Researcher: The target is a disease resistance R13L4/SHOC-2-like LRR domain-containing protein from Sesamum.

Target sequence: MGLQGTIAREIGNLSFLAYLDLSNNSFTGLIPNEIGNLIRLHTLKMYYNKLSGHIPNNIGFLRKLERLSLTGNQLSGTLPLDICQHLPALEYLSLSFNELSGNIPTSISMCAKLKVLSLSYNSFSGCIPMAIGNLTQLQTSI

Starting minibinder: MYVFRLYENDELIREVPLPKLDRADLLSNFFKALLTFMAAEGINASDLDAILHSDDDDSFTAYVRKDGGRKFKFTLEKEDD

Backbone model:
Amino acid sequence: MGLQGTIAREIGNLSFLAYLDLSNNSFTGLIPNEIGNLIRLHTLKMYYNKLSGHIPNNIGFLRKLERLSLTGNQLSGTLPLDICQHLPALEYLSLSFNELSGNIPTSISMCAKLKVLSLSYNSFSGCIPMAIGNLTQLQTSI
Amino acid sequence: MYVFRLYENDELIREVPLPKLDRADLLSNFFKALLTFMAAEGINASDLDAILHSDDDDSFTAYVRKDGGRKFKFTLEKEDD
């Protein structure tokens, strides 16, 4: 079953982190807002856990972020509307197998370097934005 | 039992058994040990480039590079009794 417990807010004290991978465990509870203190982070992987609640808006403080994977959790709520406005380096966004809802924001097209966008197996509504077609490096799995 | 280890430039320099470490508190205690031993070794968090990941079930590894070439590896691993 892997590691268990919650992701402690003290993770924000590790401001030096460039790469964080806690994937394939049994972590529960919320992703702490303090994750946004890790301003050097280029890779955040927490896929296949039991994390719940929303994706914190503070993830937009991670301006060096290239890879974000939260696939296979119990995350809910909507995607942050400005996620790509603050993440210009993002190449990999994988949020499949969660309970995310609402529309896929049209601002997703601002992630011009995006190579992987995986949003399948969620509760998203509405149409896939046409602007996704402008992401020429993209492999899409909705 | 869990054991915290610190390596500098691939050489083991500290080894600390943690016999009462609760599995549910493992990540939090790894964070505390990491910061404690960084301070003891004079490693300033603001000057670092670091990687933290779990390697397998029940283990953590953090790679921390100090500007100027010192390289540190911190591990937390389960050992047989």

All structures and outcomes here are computed, so experiments might show different effects on binding.

How does the binder fare with R23M, L35A, A45L and S54V?

Modeller: It is a poorer predicted binder. In the starting design, R23 hydrogen-bonds to the backbone of target G2, L35 rests against target L14, A45 meets target F16, and S54 pairs backbones with target D21. Methionine lacks arginine's hydrogen-bond donors and alanine has little reach, but the mutant has no reliable placement, so the cause is unclear. The starting design remains the incumbent.

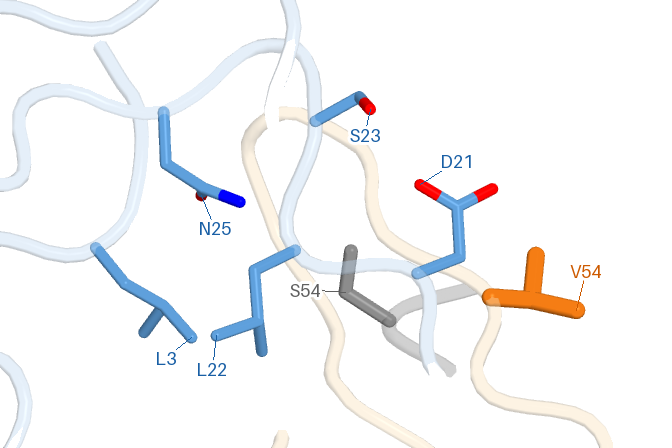
S54V near target D21, S23 and N25, with the old side chain gray, the new one orange and target residues blue. Dashes in these pictures mark polar contacts in a single prediction; only those that persist from model to model count as bonds in the text.

Researcher: What about L27K, D58L and V64W?

Modeller: The modelled interaction gets weaker. L27, in the binder's first helix, lies against target I7, L22 and F27, while D58 and V64 only graze target L3 and F16. Putting a charge into that hydrophobic patch could be costly, but the complex becomes uncertain and any of these mutations might contribute.

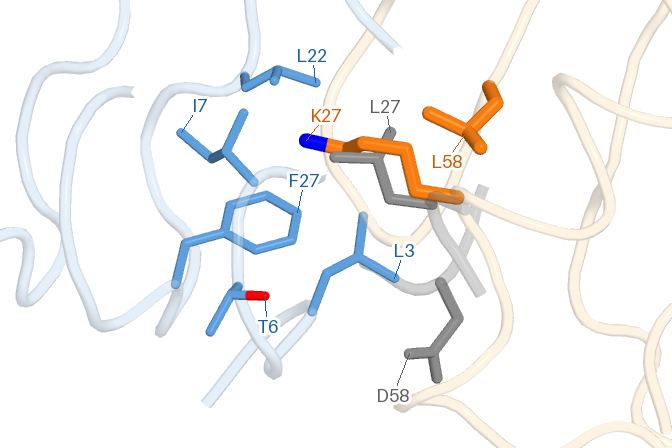
L27K and D58L overlaid on the earlier pose, near target L3, I7, L22 and F27.

Researcher: And L34Y alone, in the same helix?

Modeller: That is predicted to be damaging. The leucine fits against target L14 and F16, whereas the tyrosine mutant finds no dependable binding position. A larger, rigid ring with a polar tip probably suits this spot poorly.

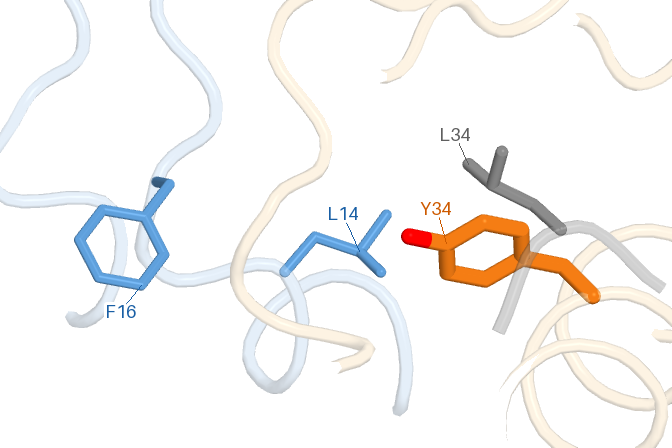
L34Y beside target L14 and F16.

Researcher: What happens with A24I, L35T, S46G and F60W?

Modeller: The mutant is inferior by the score, and its placement is doubtful. In the incumbent, A24 brushes target Q4 and G5, L35 covers target L14, the S46 backbone bonds to target R40, and F60 sits against target L3 and L22. Lost hydrophobic surface, a looser loop or crowding by tryptophan could each matter.

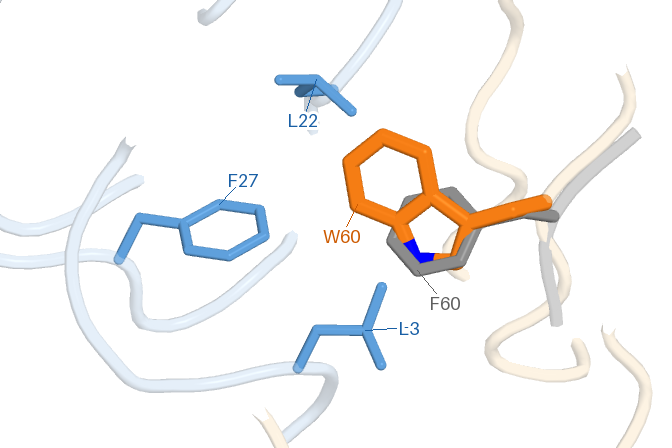
F60W overlaid on the earlier pose, near target L3, L22 and F27.

Researcher: How about A50T, H53K and S54N, all in the third strand?

Modeller: The mutant is predicted to bind more weakly. This strand joins the target edge to edge: A50 makes backbone hydrogen bonds to target F16, A18 and Y19, and S54 to target D21, which H53 also touches. Lysine might seem a good partner for that aspartate, but no trustworthy complex emerges to show a salt bridge. The new side chains may disturb the pairing.

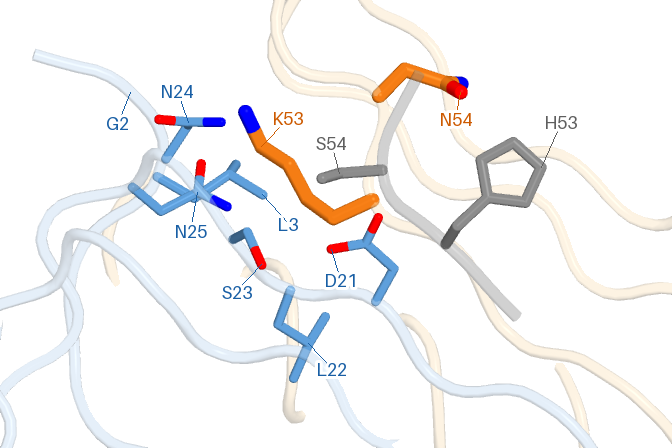
H53K and S54N overlaid on the earlier pose, near target D21, S23 and N25.

Researcher: What do L34H, L35I and L48E do?

Modeller: Together they make a poorer predicted binder. The original leucines cover target L14 and F16, and the backbone of loop residue L48 also bonds to target R40. The mutant's contacts cannot be read with confidence, though histidine and glutamate plausibly make this oily surface harder to bury.

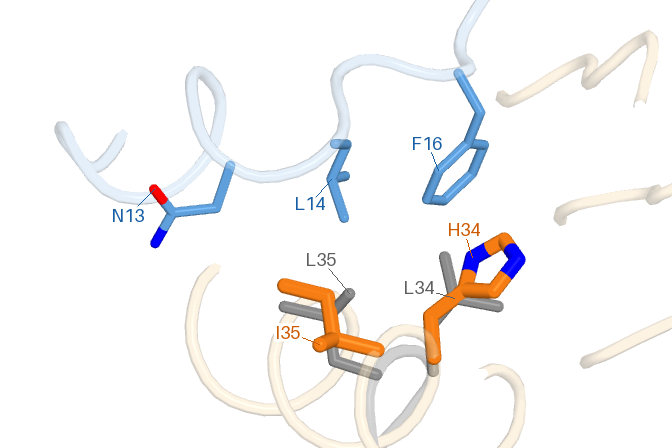
L34H and L35I near target N13, L14 and F16.

Researcher: What about L26A in the first helix?

Modeller: The modelled interaction weakens. L26 has only a glancing contact with target L3, yet with alanine the docking becomes unreliable. So small a contact hardly explains that; perhaps the leucine also supports the binder's own fold.

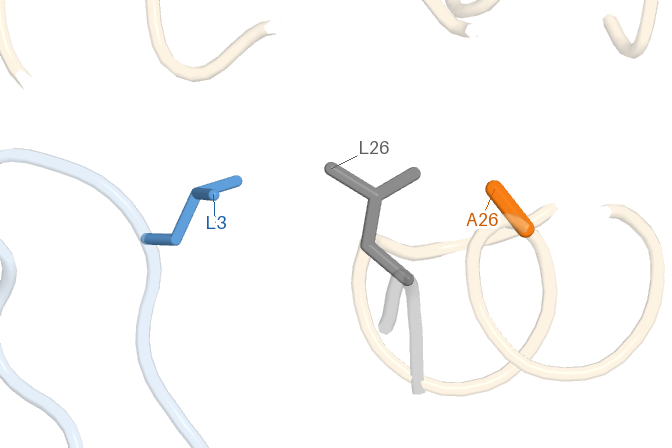
L26A overlaid on the earlier pose, near target L3.

Researcher: And I51Y in the third strand?

Modeller: That is predicted to be advantageous, and the mutant becomes the incumbent. Both isoleucine and tyrosine lie against target Y19, but an aromatic ring may offer it a broader face. Binder L35 also gains contact with target F16.

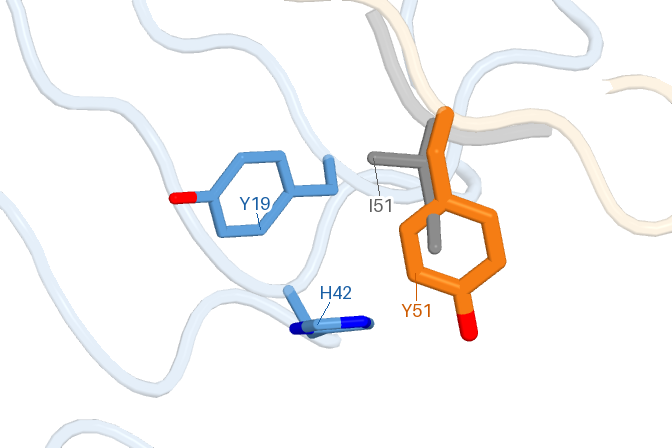
I51Y beside target Y19 and H42.

Researcher: How does it respond to L52I with F60K?

Modeller: It is predicted to bind far more weakly. L52 nestles against target L17 and L20 while pairing backbones with target Y19 and D21, and F60 covers target L3 and L22. The mutant has no convincing bound arrangement. Branching next to the backbone at 52 or a buried charge at 60 could be responsible.

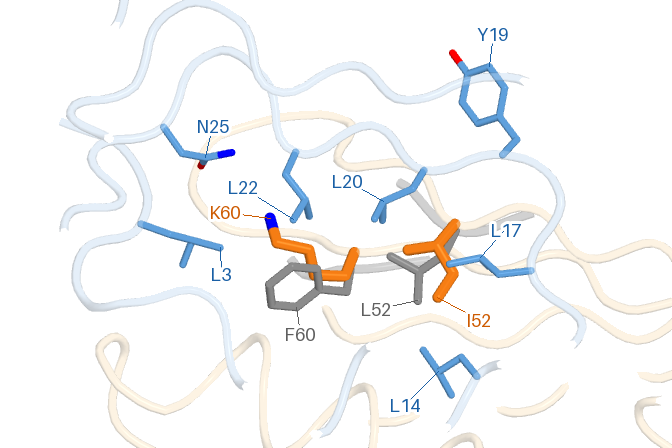
L52I and F60K near target L3, L17, L20 and L22.

Researcher: And L52W by itself?

Modeller: By the score it is greatly inferior. The leucine's fit against target L17 and L20 gives way to an unresolved complex. Tryptophan is hydrophobic too, so I suspect its bulk, which could push the paired strands apart.

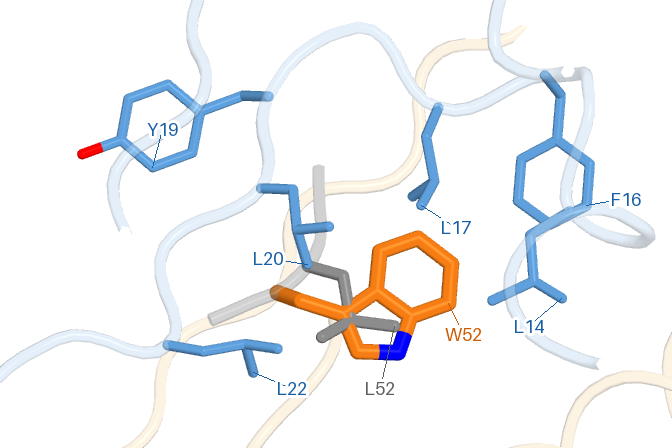
L52W among target L17, Y19, L20 and L22.

Researcher: What does S28L do in the first helix?

Modeller: It is predicted to be tolerated, with no clear gain. Serine just reaches target A8, whereas leucine lies against both A8 and E10, and binder L34 picks up target F16. Extra contact does not automatically help, and the incumbent stays.

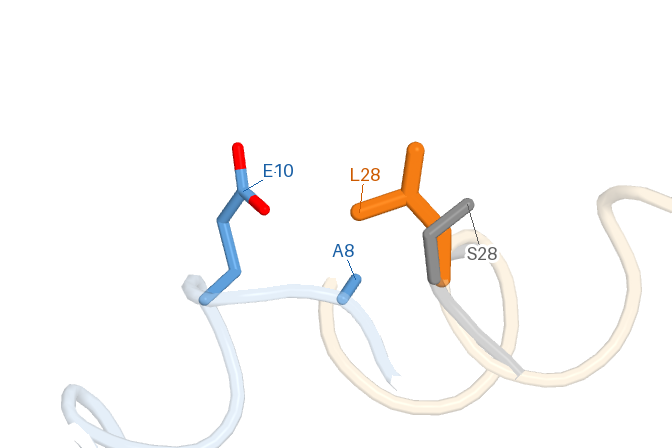
S28L beside target A8 and E10.

Researcher: And A24E, a turn earlier?

Modeller: The modelled interaction is essentially unchanged, so the mutation is not kept. Glutamate skims target Q4 and G5 just as alanine does. The position is probably exposed enough for the charge to stay in water.

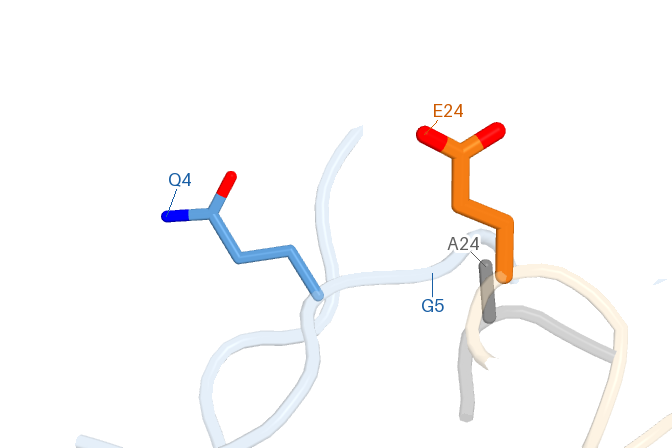
A24E beside target Q4 and G5.

Researcher: What about L35A with Y51I?

Modeller: That gives a much poorer predicted binder with no settled position on the target. It removes the tyrosine against target Y19 and the leucine against target L14 and F16. This mutant is simply the starting design plus L35A, and the starting design does dock with I51, so the shortened side chain at 35 appears to matter.

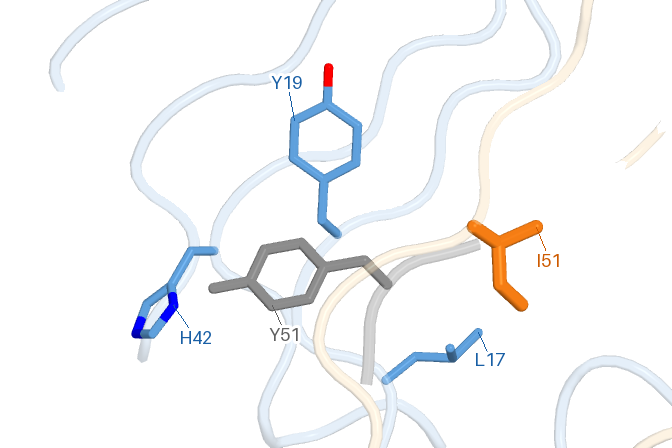
Y51I near target L17, Y19 and H42.

Researcher: How does F31I fare, in the first helix?

Modeller: The modelled interaction gets stronger, and F31I is carried forward. Isoleucine touches the same target residues as phenylalanine, E10, I11 and L14, while the salt bridge from binder D49 to target R40 disappears. Those contacts do not explain the gain, though a smaller side chain may let the helix settle more snugly.

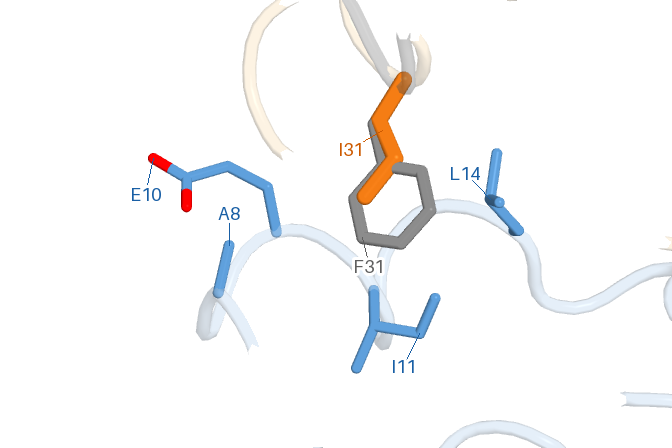
F31I among target E10, I11 and L14.

Researcher: What if S28L is now combined with S46E?

Modeller: The pair is superior by the score, and both join the incumbent. L28 again extends a faint contact with target A8 into packing with A8 and E10. In the loop, S46's backbone bond to target R40 gives way to a light touch from E46. Glutamate could attract that arginine, but no salt bridge appears. S28L was neutral before F31I was present, so I cannot credit S46E alone.

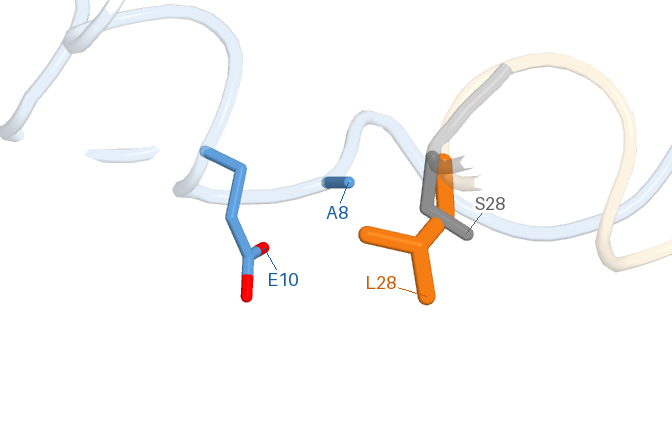
S28L next to target A8 and E10.

Researcher: What comes of L27Y, L52H and D55E?

Modeller: They are predicted to be severely damaging, and the mutant's position is uncertain. L27 meets target I7 and F27, L52 meets target L17 and L20, and D55 has no consistent partner on the target. Polar rings at those hydrophobic sites are the likelier cause, though nothing here separates the mutations.

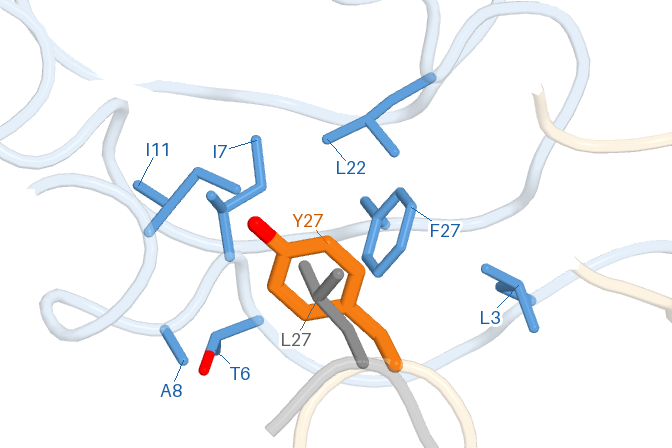
L27Y near target I7, L22 and F27.

Researcher: And L28Q with L35F?

Modeller: The mutant is predicted to bind much more weakly. Glutamine keeps target A8 but loses E10. Phenylalanine retains target L14 and F16 and adds N13, while binder A45 loses its backbone bond to target R40. The larger ring may shift the helix and neighbouring loop, but the glutamine could share the blame.

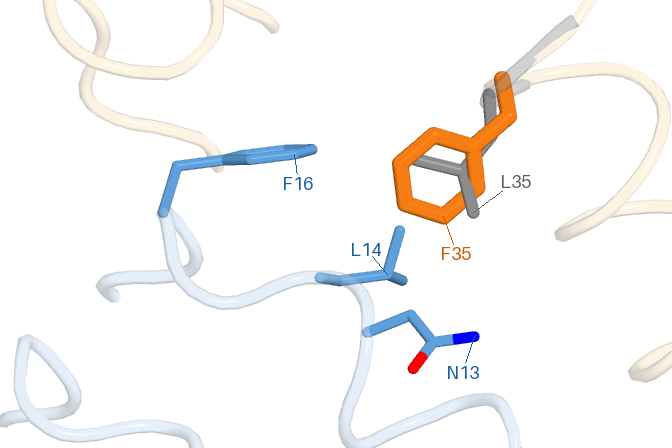
L35F beside target N13, L14 and F16.

Researcher: How about R23K, A24E, A50G and A62L?

Modeller: This is a better predicted binder, and it becomes the incumbent. K23 trades arginine's bond to the target G2 backbone for contact with target Q4, E24 settles against target G5, and binder D58 now meets G2. G50 gives up alanine's packing with target F16 and L17, but has backbone bonds to F16, A18 and Y19. L62, in the fourth strand, reaches target F16, which alanine did not steadily touch. Glycine may make room as leucine adds hydrophobic cover, though the gain belongs to the whole set.

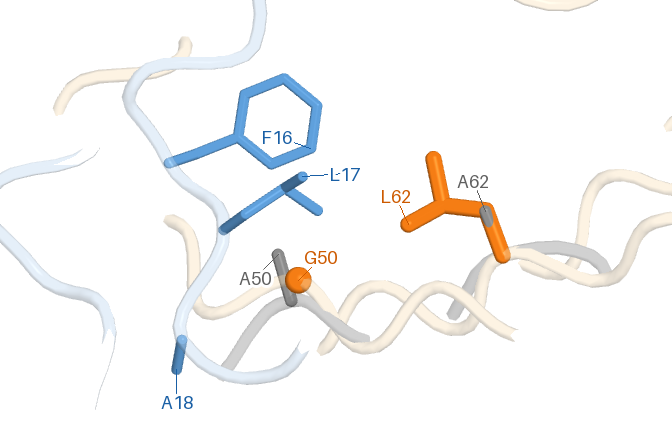
A50G and A62L near target F16, L17 and A18.

Researcher: What about L34I, L52M and V64L?

Modeller: The mutant is predicted to bind more tightly, and all three are kept. I34 preserves the contact with target L14. M52 keeps target L20 and the backbone bonds to Y19 and D21, while exchanging L17 for I11. L64 turns valine's marginal contact with target F16 into proper packing. Slim, flexible methionine may fit where tryptophan apparently cannot, but the individual contributions are unknown.

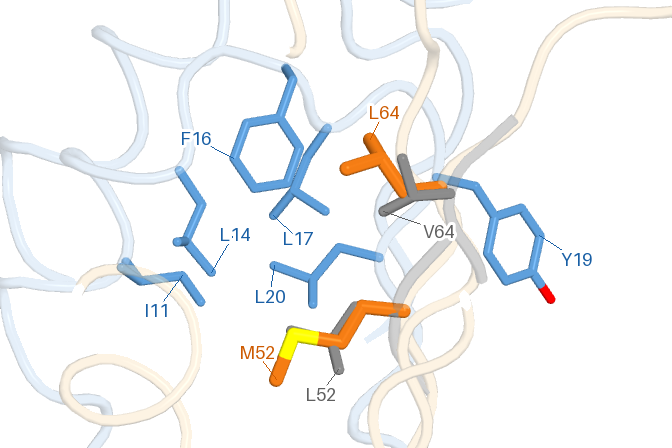
L52M and V64L near target I11, F16, L17 and L20.

Researcher: Which design is best overall?

Modeller: That last mutant, which is far superior to the start by the score and has a confidently predicted interface.

Final sequence: MYVFRLYENDELIREVPLPKLDKEDLLLNFIKAILTFMAAEGINAEDLDGYMHSDDDDSFTLYLRKDGGRKFKFTLEKEDD

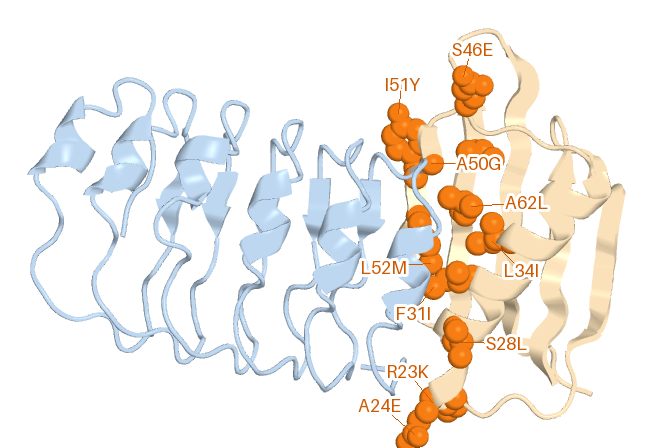
The final complex, with the target pale blue, the binder pale orange and side chains that differ from the start as orange spheres.

Researcher: What does this target want from a binder?

Modeller: The predictions favor a paired strand with hydrophobic packing alongside it. Binder positions 50, 52 and 54 supply backbone bonds to target F16, A18, Y19 and D21. The preferred strand has a tiny residue at 50, tyrosine at 51 against target Y19, and methionine or leucine at 52.

On the helix, they favor leucine or isoleucine at 26, 27, 31, 34 and 35, covering target L3, I7, I11, L14 and F27. Binder M38, L62 and L64 gather around target F16, and F60 covers target L3 and L22. Acidic residues fit at the margins, at 24, 46 and 49; in the final model, D49 forms a salt bridge with target R40, which also bonds to the binder's loop backbone.

They disfavor tyrosine at 34, tryptophan at 52 and alanine at 26 or 35. Charged or polar replacements at 27, 48 and 60 also look risky, though that evidence comes only from combined mutations.